Student: The target is a putative pterin-4-alpha-carbinolamine dehydratase.

Target sequence: MMSQTELLRKKSHPVDQALTPEEIQQYLTVLDGWSLQGLHIAKSFEFKNYYQTIAFVNAIAFIVHTEDHHPELEVGYNRCVVKFYTHSVNEGLGGISENDFICAAKIDALAGNQFAPMSH

Starting binder: LNLETTIRYFKNLMLISDPEELLSFWKGQYGGFKEKFEKAGKKEIAKFYQKLIEESEKAVKESQ

Predicted complex (target, then binder):
Amino acid sequence: MMSQTELLRKKSHPVDQALTPEEIQQYLTVLDGWSLQGLHIAKSFEFKNYYQTIAFVNAIAFIVHTEDHHPELEVGYNRCVVKFYTHSVNEGLGGISENDFICAAKIDALAGNQFAPMSH
Amino acid sequence: LNLETTIRYFKNLMLISDPEELLSFWKGQYGGFKEKFEKAGKKEIAKFYQKLIEESEKAVKESQ
């Protein structure tokens, strides 16, 4: 099973095929708070105020820059929902790829889990 | 403003990326924000971004 640390060491790369449902579930068990939401994997991050929210969004830009793979963001006053999906897999029909999980792991590392809800 | 939070994000990114590449990107982006807010007369906001850049440079220097 791929670990969060192993995902963090990877870099996004060209992919042709989406992950299978079984592979998606395996990756989801490795990352805390990420779930399937429609065609995307998604996680909500909460903040004290708007300025902390925007600081997070701006920091995401570096991950997008280095991975050349960008999320969709829903940004509120004190919340940011980060959504990943890969348009190019399955001959353009789209799907979820390993790159979505590589980037999700890097978003989690950026956050340090300090702004995510605690599971306990 | 969120200096402590943003510096913590920078340090977290340093753990998963090349510090010099990160610093270059960071300075480009936040330097641009500083200039824009200076031109708009928002000096306190511009000072925040300048201090953010200075703290990021310090963090890279201390990591070497």
């Amino acid at each position: 099973m791929m670990s969060q640390t192993e995902l963090l060491r990877k870099k996004s790369h060209p992919v042709d095929q989406a992950l299978t449902p079984e592979e998606i579930q395996q990756y989801l068990t490795v990352l805390d708070g990420w779930s399937l939401q429609g065609l995307h994997i998604a996680k909500s991050f909460e903040f004290k105020n708007y300025y902390q929210t925007i600081a997070f969004v701006n920091a995401i830009a570096f991950i997008v820059h280095t991975e050349d793979h960008h999320p969709e963001l829903e940004v509120g006053y004190n919340r940011c929902v980060v959504k990943f999906y890969t348009h190019s897999v399955n001959e353009g029909l789209g799907g979820i790829s390993e790159n979505d999980f590589i980037c999700a792991a890097k978003i989690d590392a950026l956050a340090g889990n300090q702004f995510a809800p605690m599971s306990h | 403003l969120n200096l402590e939070t943003t510096i913590r994000y920078f340090k977290n990114l340093m753990l998963i990326s090349d510090p010099e590449e990160l610093l270059s990107f960071w300075k480009g982006q936040y330097g641009g924000f500083k200039e824009k807010f200076e031109k708009a007369g928002k000096k306190e906001i511009a000072k925040f971004y300048q201090k953010l850049i200075e703290e990021s440079e310090k963090a890279v220097k201390e990591s070497q």

Tutor: All structures here are modelled, so every effect on binding is a prediction, not a measurement.

Student: In the binder's first helix, L13 rests against the target's F62, I63 and L110. What does L13M do?

Tutor: It is predicted to weaken binding greatly, and the starting binder remains the incumbent, our best so far. The mutant has no reliable pose, so we can only infer that branched leucine fits this hydrophobic patch better than flexible methionine.

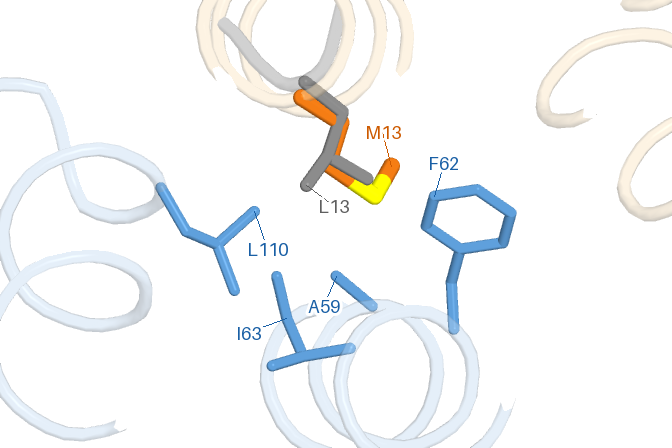
L13M near target A59, F62, I63 and L110, with the old side chain gray, the new one orange and target residues blue. Here and below, any dashes link polar atoms that lie close in one sampled model; the text counts only contacts that most of the models share.

Student: On the same helix, Y9 touches target A55, F56, A59, L110 and F115. How about Y9M?

Tutor: That is expected to hurt, so it is dropped. The binder's placement becomes uncertain, but this nonpolar surface may prefer a broad ring to a thin chain.

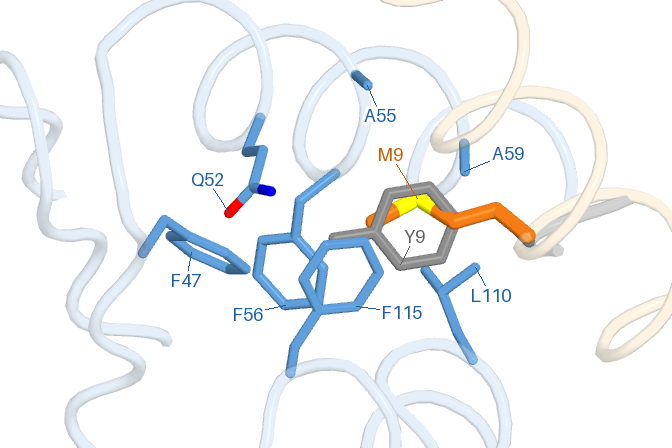
Y9M among target A55, F56, A59, L110 and F115.

Student: Binder N12, also in helix 1, touches target L110 and hydrogen-bonds to its backbone. What happens with N12V?

Tutor: The modelled interface deteriorates, and asparagine stays. There is no trustworthy pose to inspect, though valine's side chain cannot form that hydrogen bond, which is a plausible cost.

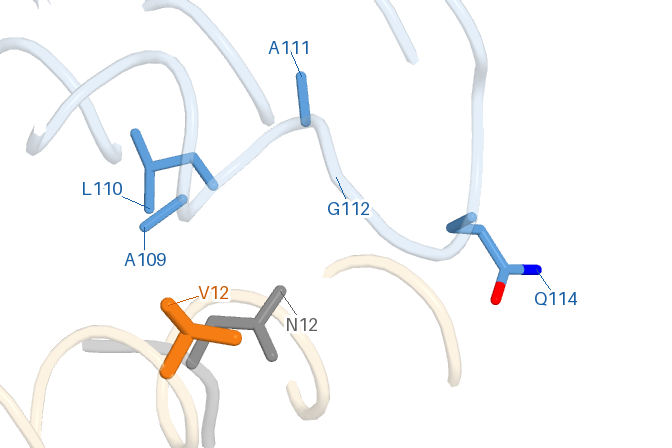
N12V beside target A109, L110 and A111.

Student: Y9F+L22A changes that tyrosine along with a helix 2 leucine that leans on target F62. How does the pair fare?

Tutor: It is predicted to weaken binding and is set aside. The new contacts are uncertain. Alanine may leave target F62 less covered, but this mutant alone cannot separate the substitutions.

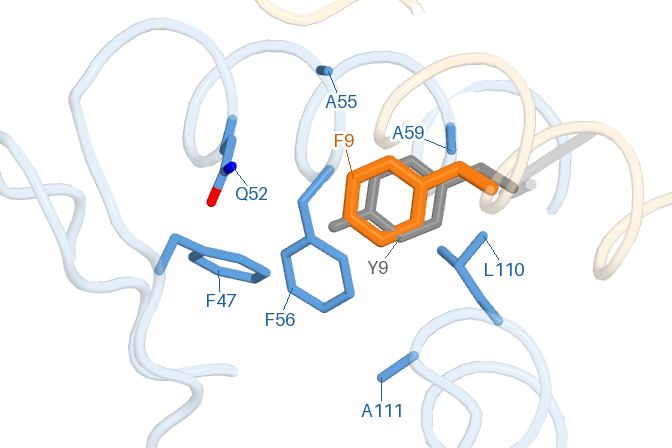
The Y9F part of the pair, near target A55, F56, A59 and L110.

Student: And Y9F alone, at the patch around target F56?

Tutor: The modelled interface improves, making this the incumbent. F9 still meets target A55, F56, A59 and L110, though not F115 in this model. Presumably the nonpolar site suits a ring with no hydroxyl to bury. The comparison also points to L22A as the liability in the previous pair.

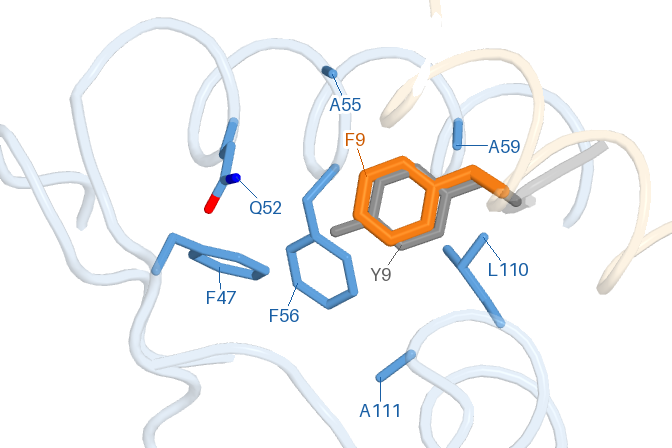
Y9F alone, with target F47, A55, F56, A59 and L110.

Student: What about L1N+L13Y? The binder's terminal L1 has no stable contact, while L13 sits against target F62, I63 and L110.

Tutor: Together they are expected to hurt, so neither is kept. N1 grazes target Q52, and Y13 keeps leucine's partners while adding K106. Binder N2 gains hydrogen bonds to target N49 and Q52, and F9 reaches target F47, but binder S17 leaves target F62. The mostly added contacts don't explain the result; tyrosine may be too bulky or polar here.

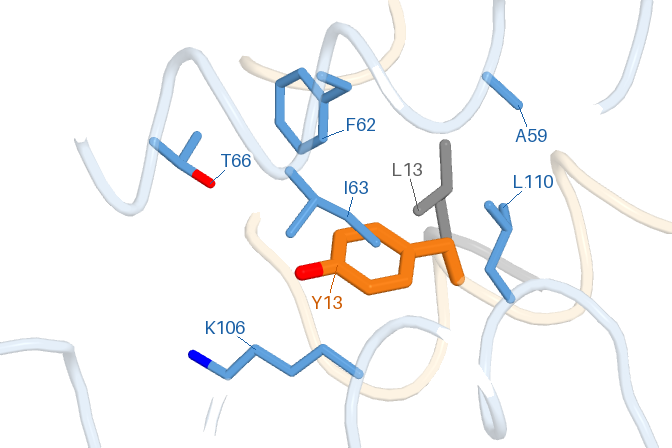
L13Y against target F62, I63, K106 and L110.

Student: In binder helix 2, Q29 only brushes target N58 and A61. What comes of Q29M?

Tutor: It is predicted to strengthen binding and joins Y9F in the incumbent. M29 settles against target N58. Methionine is similar in length to glutamine but sheds water more easily, which may let it lie closer to the target helix.

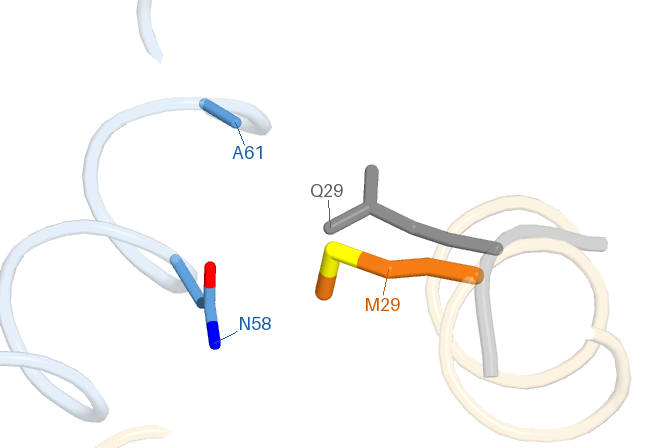
Q29M beside target N58 and A61.

Student: Binder L13 and L22 both touch target F62, from different helices. What does L13Y+L22A do?

Tutor: The modelled interface deteriorates sharply, and both leucines stay. No dependable pose emerges. Enlarging one side chain while shrinking the other plausibly spoils the fit around target F62.

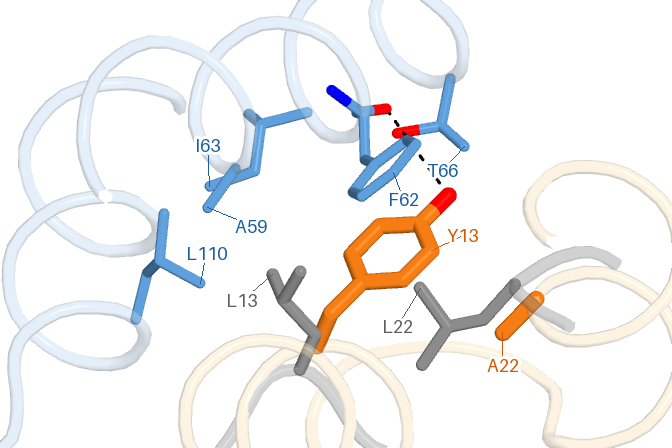
L13Y+L22A around target F62, I63 and L110.

Student: In the incumbent's first helix, N2 lightly touches target Q52 and I7 has no lasting contact. How does N2D+I7M do?

Tutor: It is expected to help, and both substitutions are carried forward. D2 lies against target Q52 and hydrogen-bonds to it, binder F33 gains contact with target N58, and M7 stays off the interface. A carboxylate is a good acceptor for glutamine's amide, but neither substitution is tested alone, so the credit is unassigned.

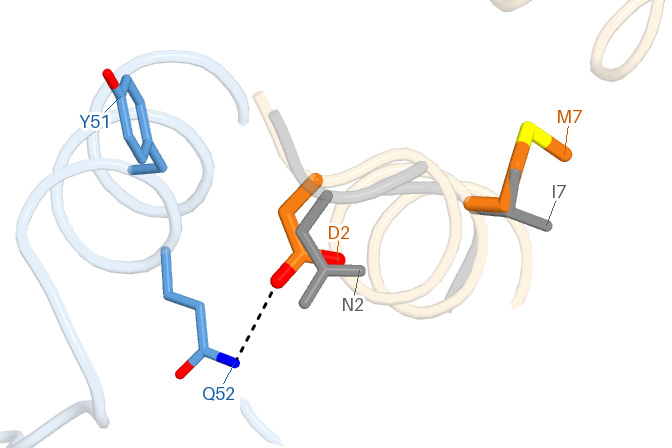
N2D+I7M with target Y51 and Q52.

Student: Binder L52, in helix 3, makes no consistent contact with the target. Does L52V matter?

Tutor: Predicted binding is essentially unchanged, and the incumbent stands. Valine doesn't engage the target either, so a smaller hydrophobic residue seems to be tolerated here.

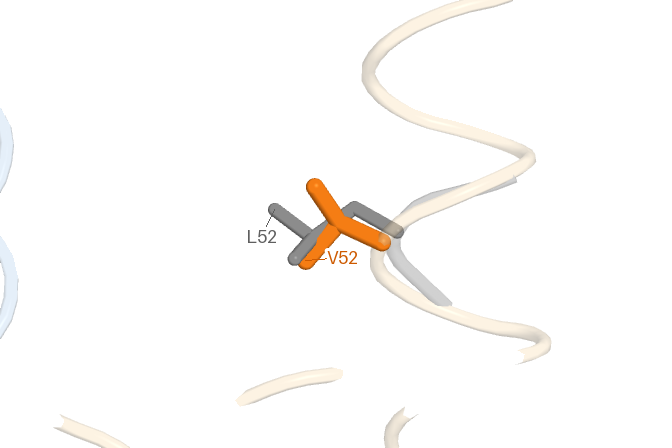
L52V, with no target residue near enough to draw.

Student: The incumbent's F9 contacts target A55, F56, A59, L110 and F115. What about F9M?

Tutor: It is predicted to weaken binding substantially, so phenylalanine stays. M9 touches the very same residues, so the list of partners can't explain the loss. Probably a rigid, flat ring fills the space better than a flexible chain.

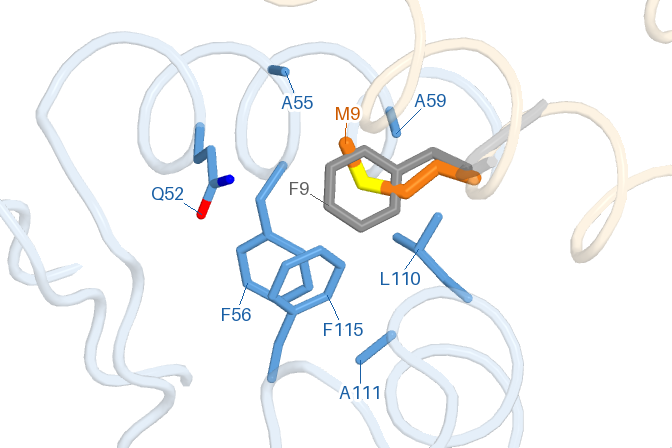
F9M among target A55, F56, A59, L110 and F115.

Student: D2L+F9L replaces both that ring and the aspartate bonded to target Q52. What follows?

Tutor: The modelled interface deteriorates badly, and the pair is discarded. L2 rests on target Y51 without the hydrogen bond, L9 keeps the ring's partners except F115, and binder F33 leaves target N58. Losing either the polar bond or the aromatic surface could contribute.

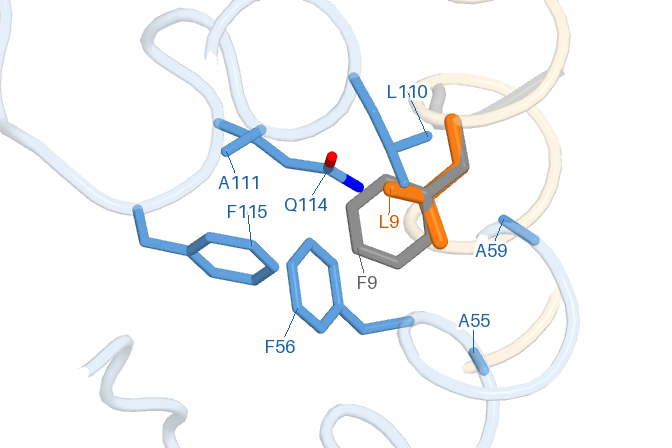
F9L near target A55, F56, A59, L110 and F115.

Student: Along binder helix 1, T5 hydrogen-bonds to target Q52 and touches F115, R8 skims target Q114, and I16 meets target K106 and A109. How does T5Y+R8Y+I16L fare?

Tutor: It is expected to hurt a great deal, so the incumbent holds. Y5 lies against target F47 and Q52 without the hydrogen bond, and Y8 only grazes target A111, G112 and N113. L16 keeps isoleucine's partners. Binder L13 gains target A59, while F33 loses target N58. Threonine's missing bond is one possible cause, but the substitutions can't be disentangled.

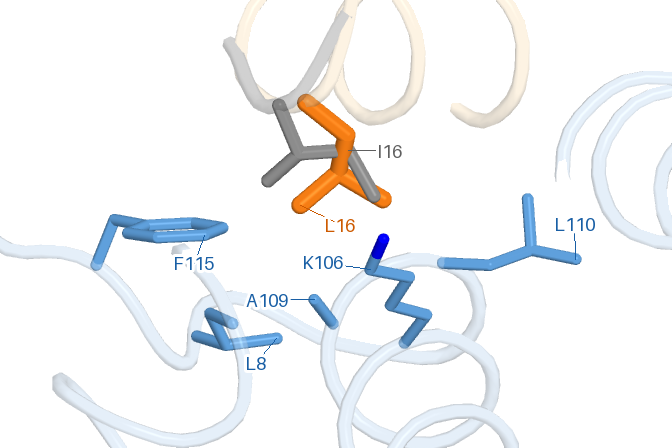
I16L beside target L8, K106 and A109.

Student: And T5F+L13W+E21K? That changes the same threonine, the leucine on target F62, I63 and L110, and a helix 2 glutamate that also touches F62.

Tutor: This mutant is predicted to weaken binding severely and is not kept. F5 meets target F47 and Q52 with no hydrogen bond, and K21 hardly reaches target F62. W13 retains leucine's partners, adds target K106 and hydrogen-bonds to the backbone of target A59. Meanwhile binder D2 loses its bond to target Q52, and I16 loses target A109. The larger rings may nudge helix 1 out of place.

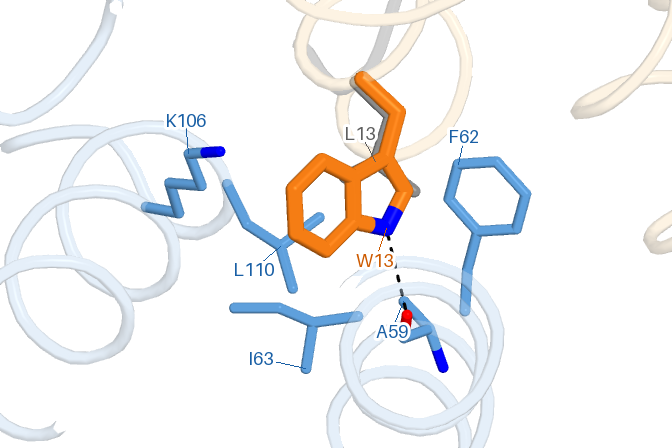
L13W with target A59, F62, I63, K106 and L110.

Student: What of F9M+Y30N? Binder F9 covers the patch around target F56, and Y30 in helix 2 just brushes target A55 and N58.

Tutor: The modelled interface deteriorates markedly, leaving the incumbent in place. M9 keeps the ring's partners apart from F115, N30 has no stable contact, and binder F33 parts from target N58. F9M alone is already expected to hurt greatly, so Y30N's share is unclear.

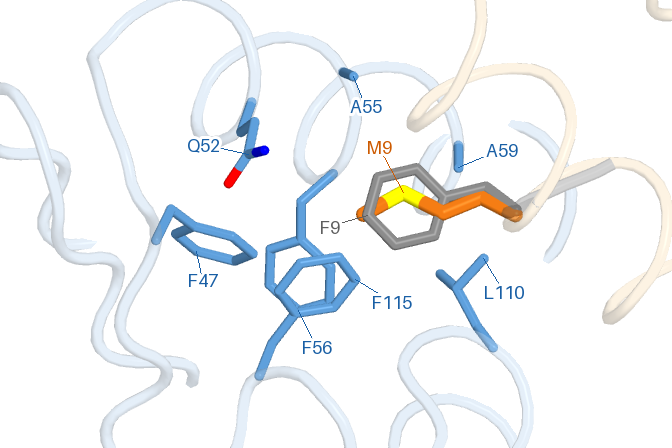
The F9M part of the pair, near target A55, F56, A59 and L110.

Student: Binder L1 now grazes target Y51, while F37 in helix 2 and L52 in helix 3 have no regular target partners. What does L1S+F37A+L52V do?

Tutor: It is predicted to strengthen binding, and all three enter the incumbent. S1 only skims target Q52, and A37 and V52 stay off the interface. However, binder D2 gains a hydrogen bond to target N49 and contact with Y51, and binder T6 hydrogen-bonds to that same tyrosine. The effect looks indirect, perhaps a reseating of helix 1, and no single substitution can claim it.

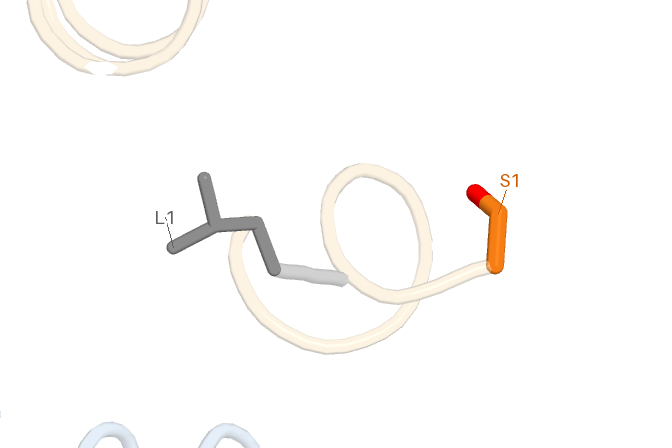
L1S, with the old binder laid onto the new pose and no target residue near enough to draw.

Student: The incumbent's L13 contacts target A59, F62, I63 and L110. How about L13A?

Tutor: That is expected to hurt heavily, so leucine stays. A13 scarcely reaches target I63 and L110. Binder I16 picks up target I63, but F25 loses target H65. A methyl group probably leaves a gap in the hydrophobic centre of the interface.

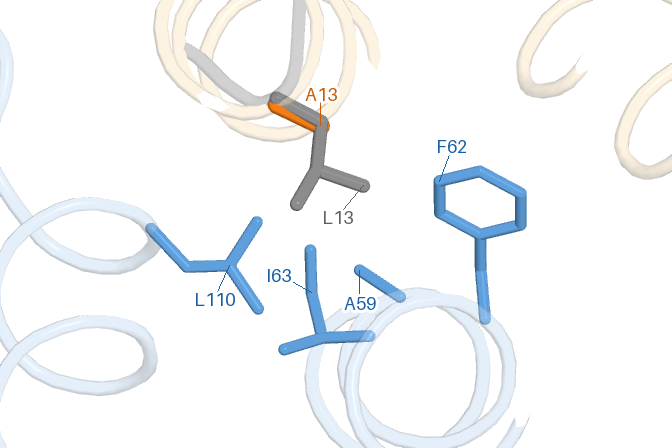
L13A facing target A59, F62, I63 and L110.

Student: And N12L, at the asparagine that hydrogen-bonds to the backbone of target L110?

Tutor: It is predicted to weaken binding greatly and is rejected. L12 still touches target L110, but the bond is gone. Binder D2 also loses its bond to target Q52, F9 loses target F47, and I16 loses target A109. Together with N12V, this suggests that the amide anchors the helix in a way hydrophobic contact cannot.

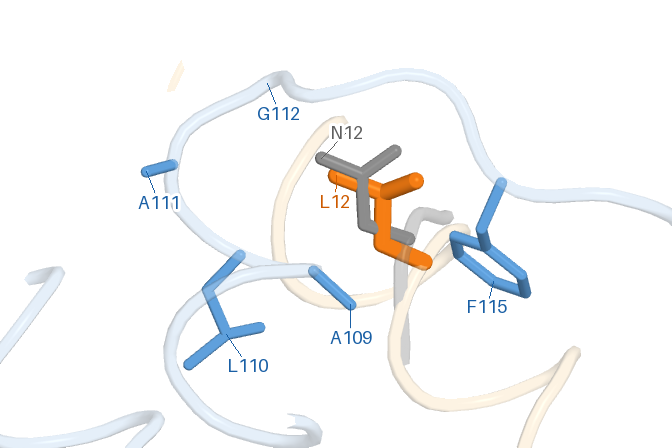
N12L beside target A109, L110 and A111.

Student: Which design ranks highest overall?

Tutor: The one carrying L1S+N2D+I7M+Y9F+Q29M+F37A+L52V. It is predicted to bind far better than the starting binder, and its interface is modelled with confidence.

Its sequence: SDLETTMRFFKNLMLISDPEELLSFWKGMYGGFKEKAEKAGKKEIAKFYQKVIEESEKAVKESQ

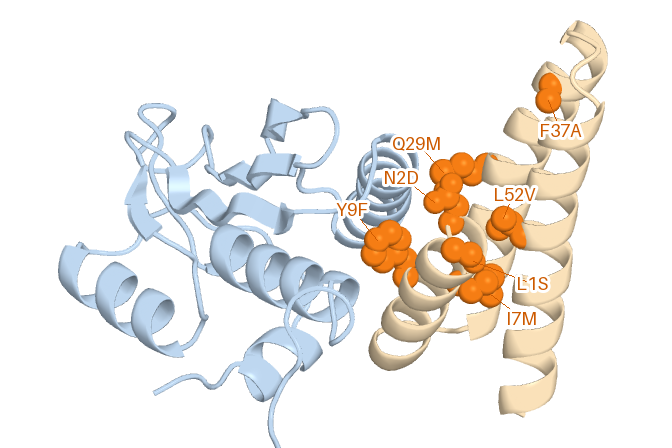
The whole final complex, with the target pale blue, the binder pale orange and side chains that differ from the start as orange spheres.

Student: So what does this target want from a binder?

Tutor: The predictions favor a closely fitted hydrophobic centre on helix 1. Position 9 does best with phenylalanine, against target F47, A55, F56, A59 and L110. Position 13 does best with leucine, against target A59, F62, I63 and L110. From helix 2, they favor leucine at 22, which joins binder F25 around target F62, and methionine at 29 against target N58.

Around that centre, they favor small hydrogen-bonding side chains. The clearest case is asparagine at 12, bonded to the backbone of target L110. Binder D2, T5 and T6 form a network with target N49, Y51 and Q52, although their individual contributions are not isolated.

They argue against a hydroxyl or a nonaromatic chain at 9, alanine, methionine or large rings at 13, alanine at 22, and hydrophobic residues at 12. Rings at 5 are suspect too, though, like rings at 13, they appear only alongside other substitutions. Touching more of the target is not enough: predicted binding seems to depend on side chains that match the shape of the nonpolar patch and preserve the hydrogen bonds at its edges.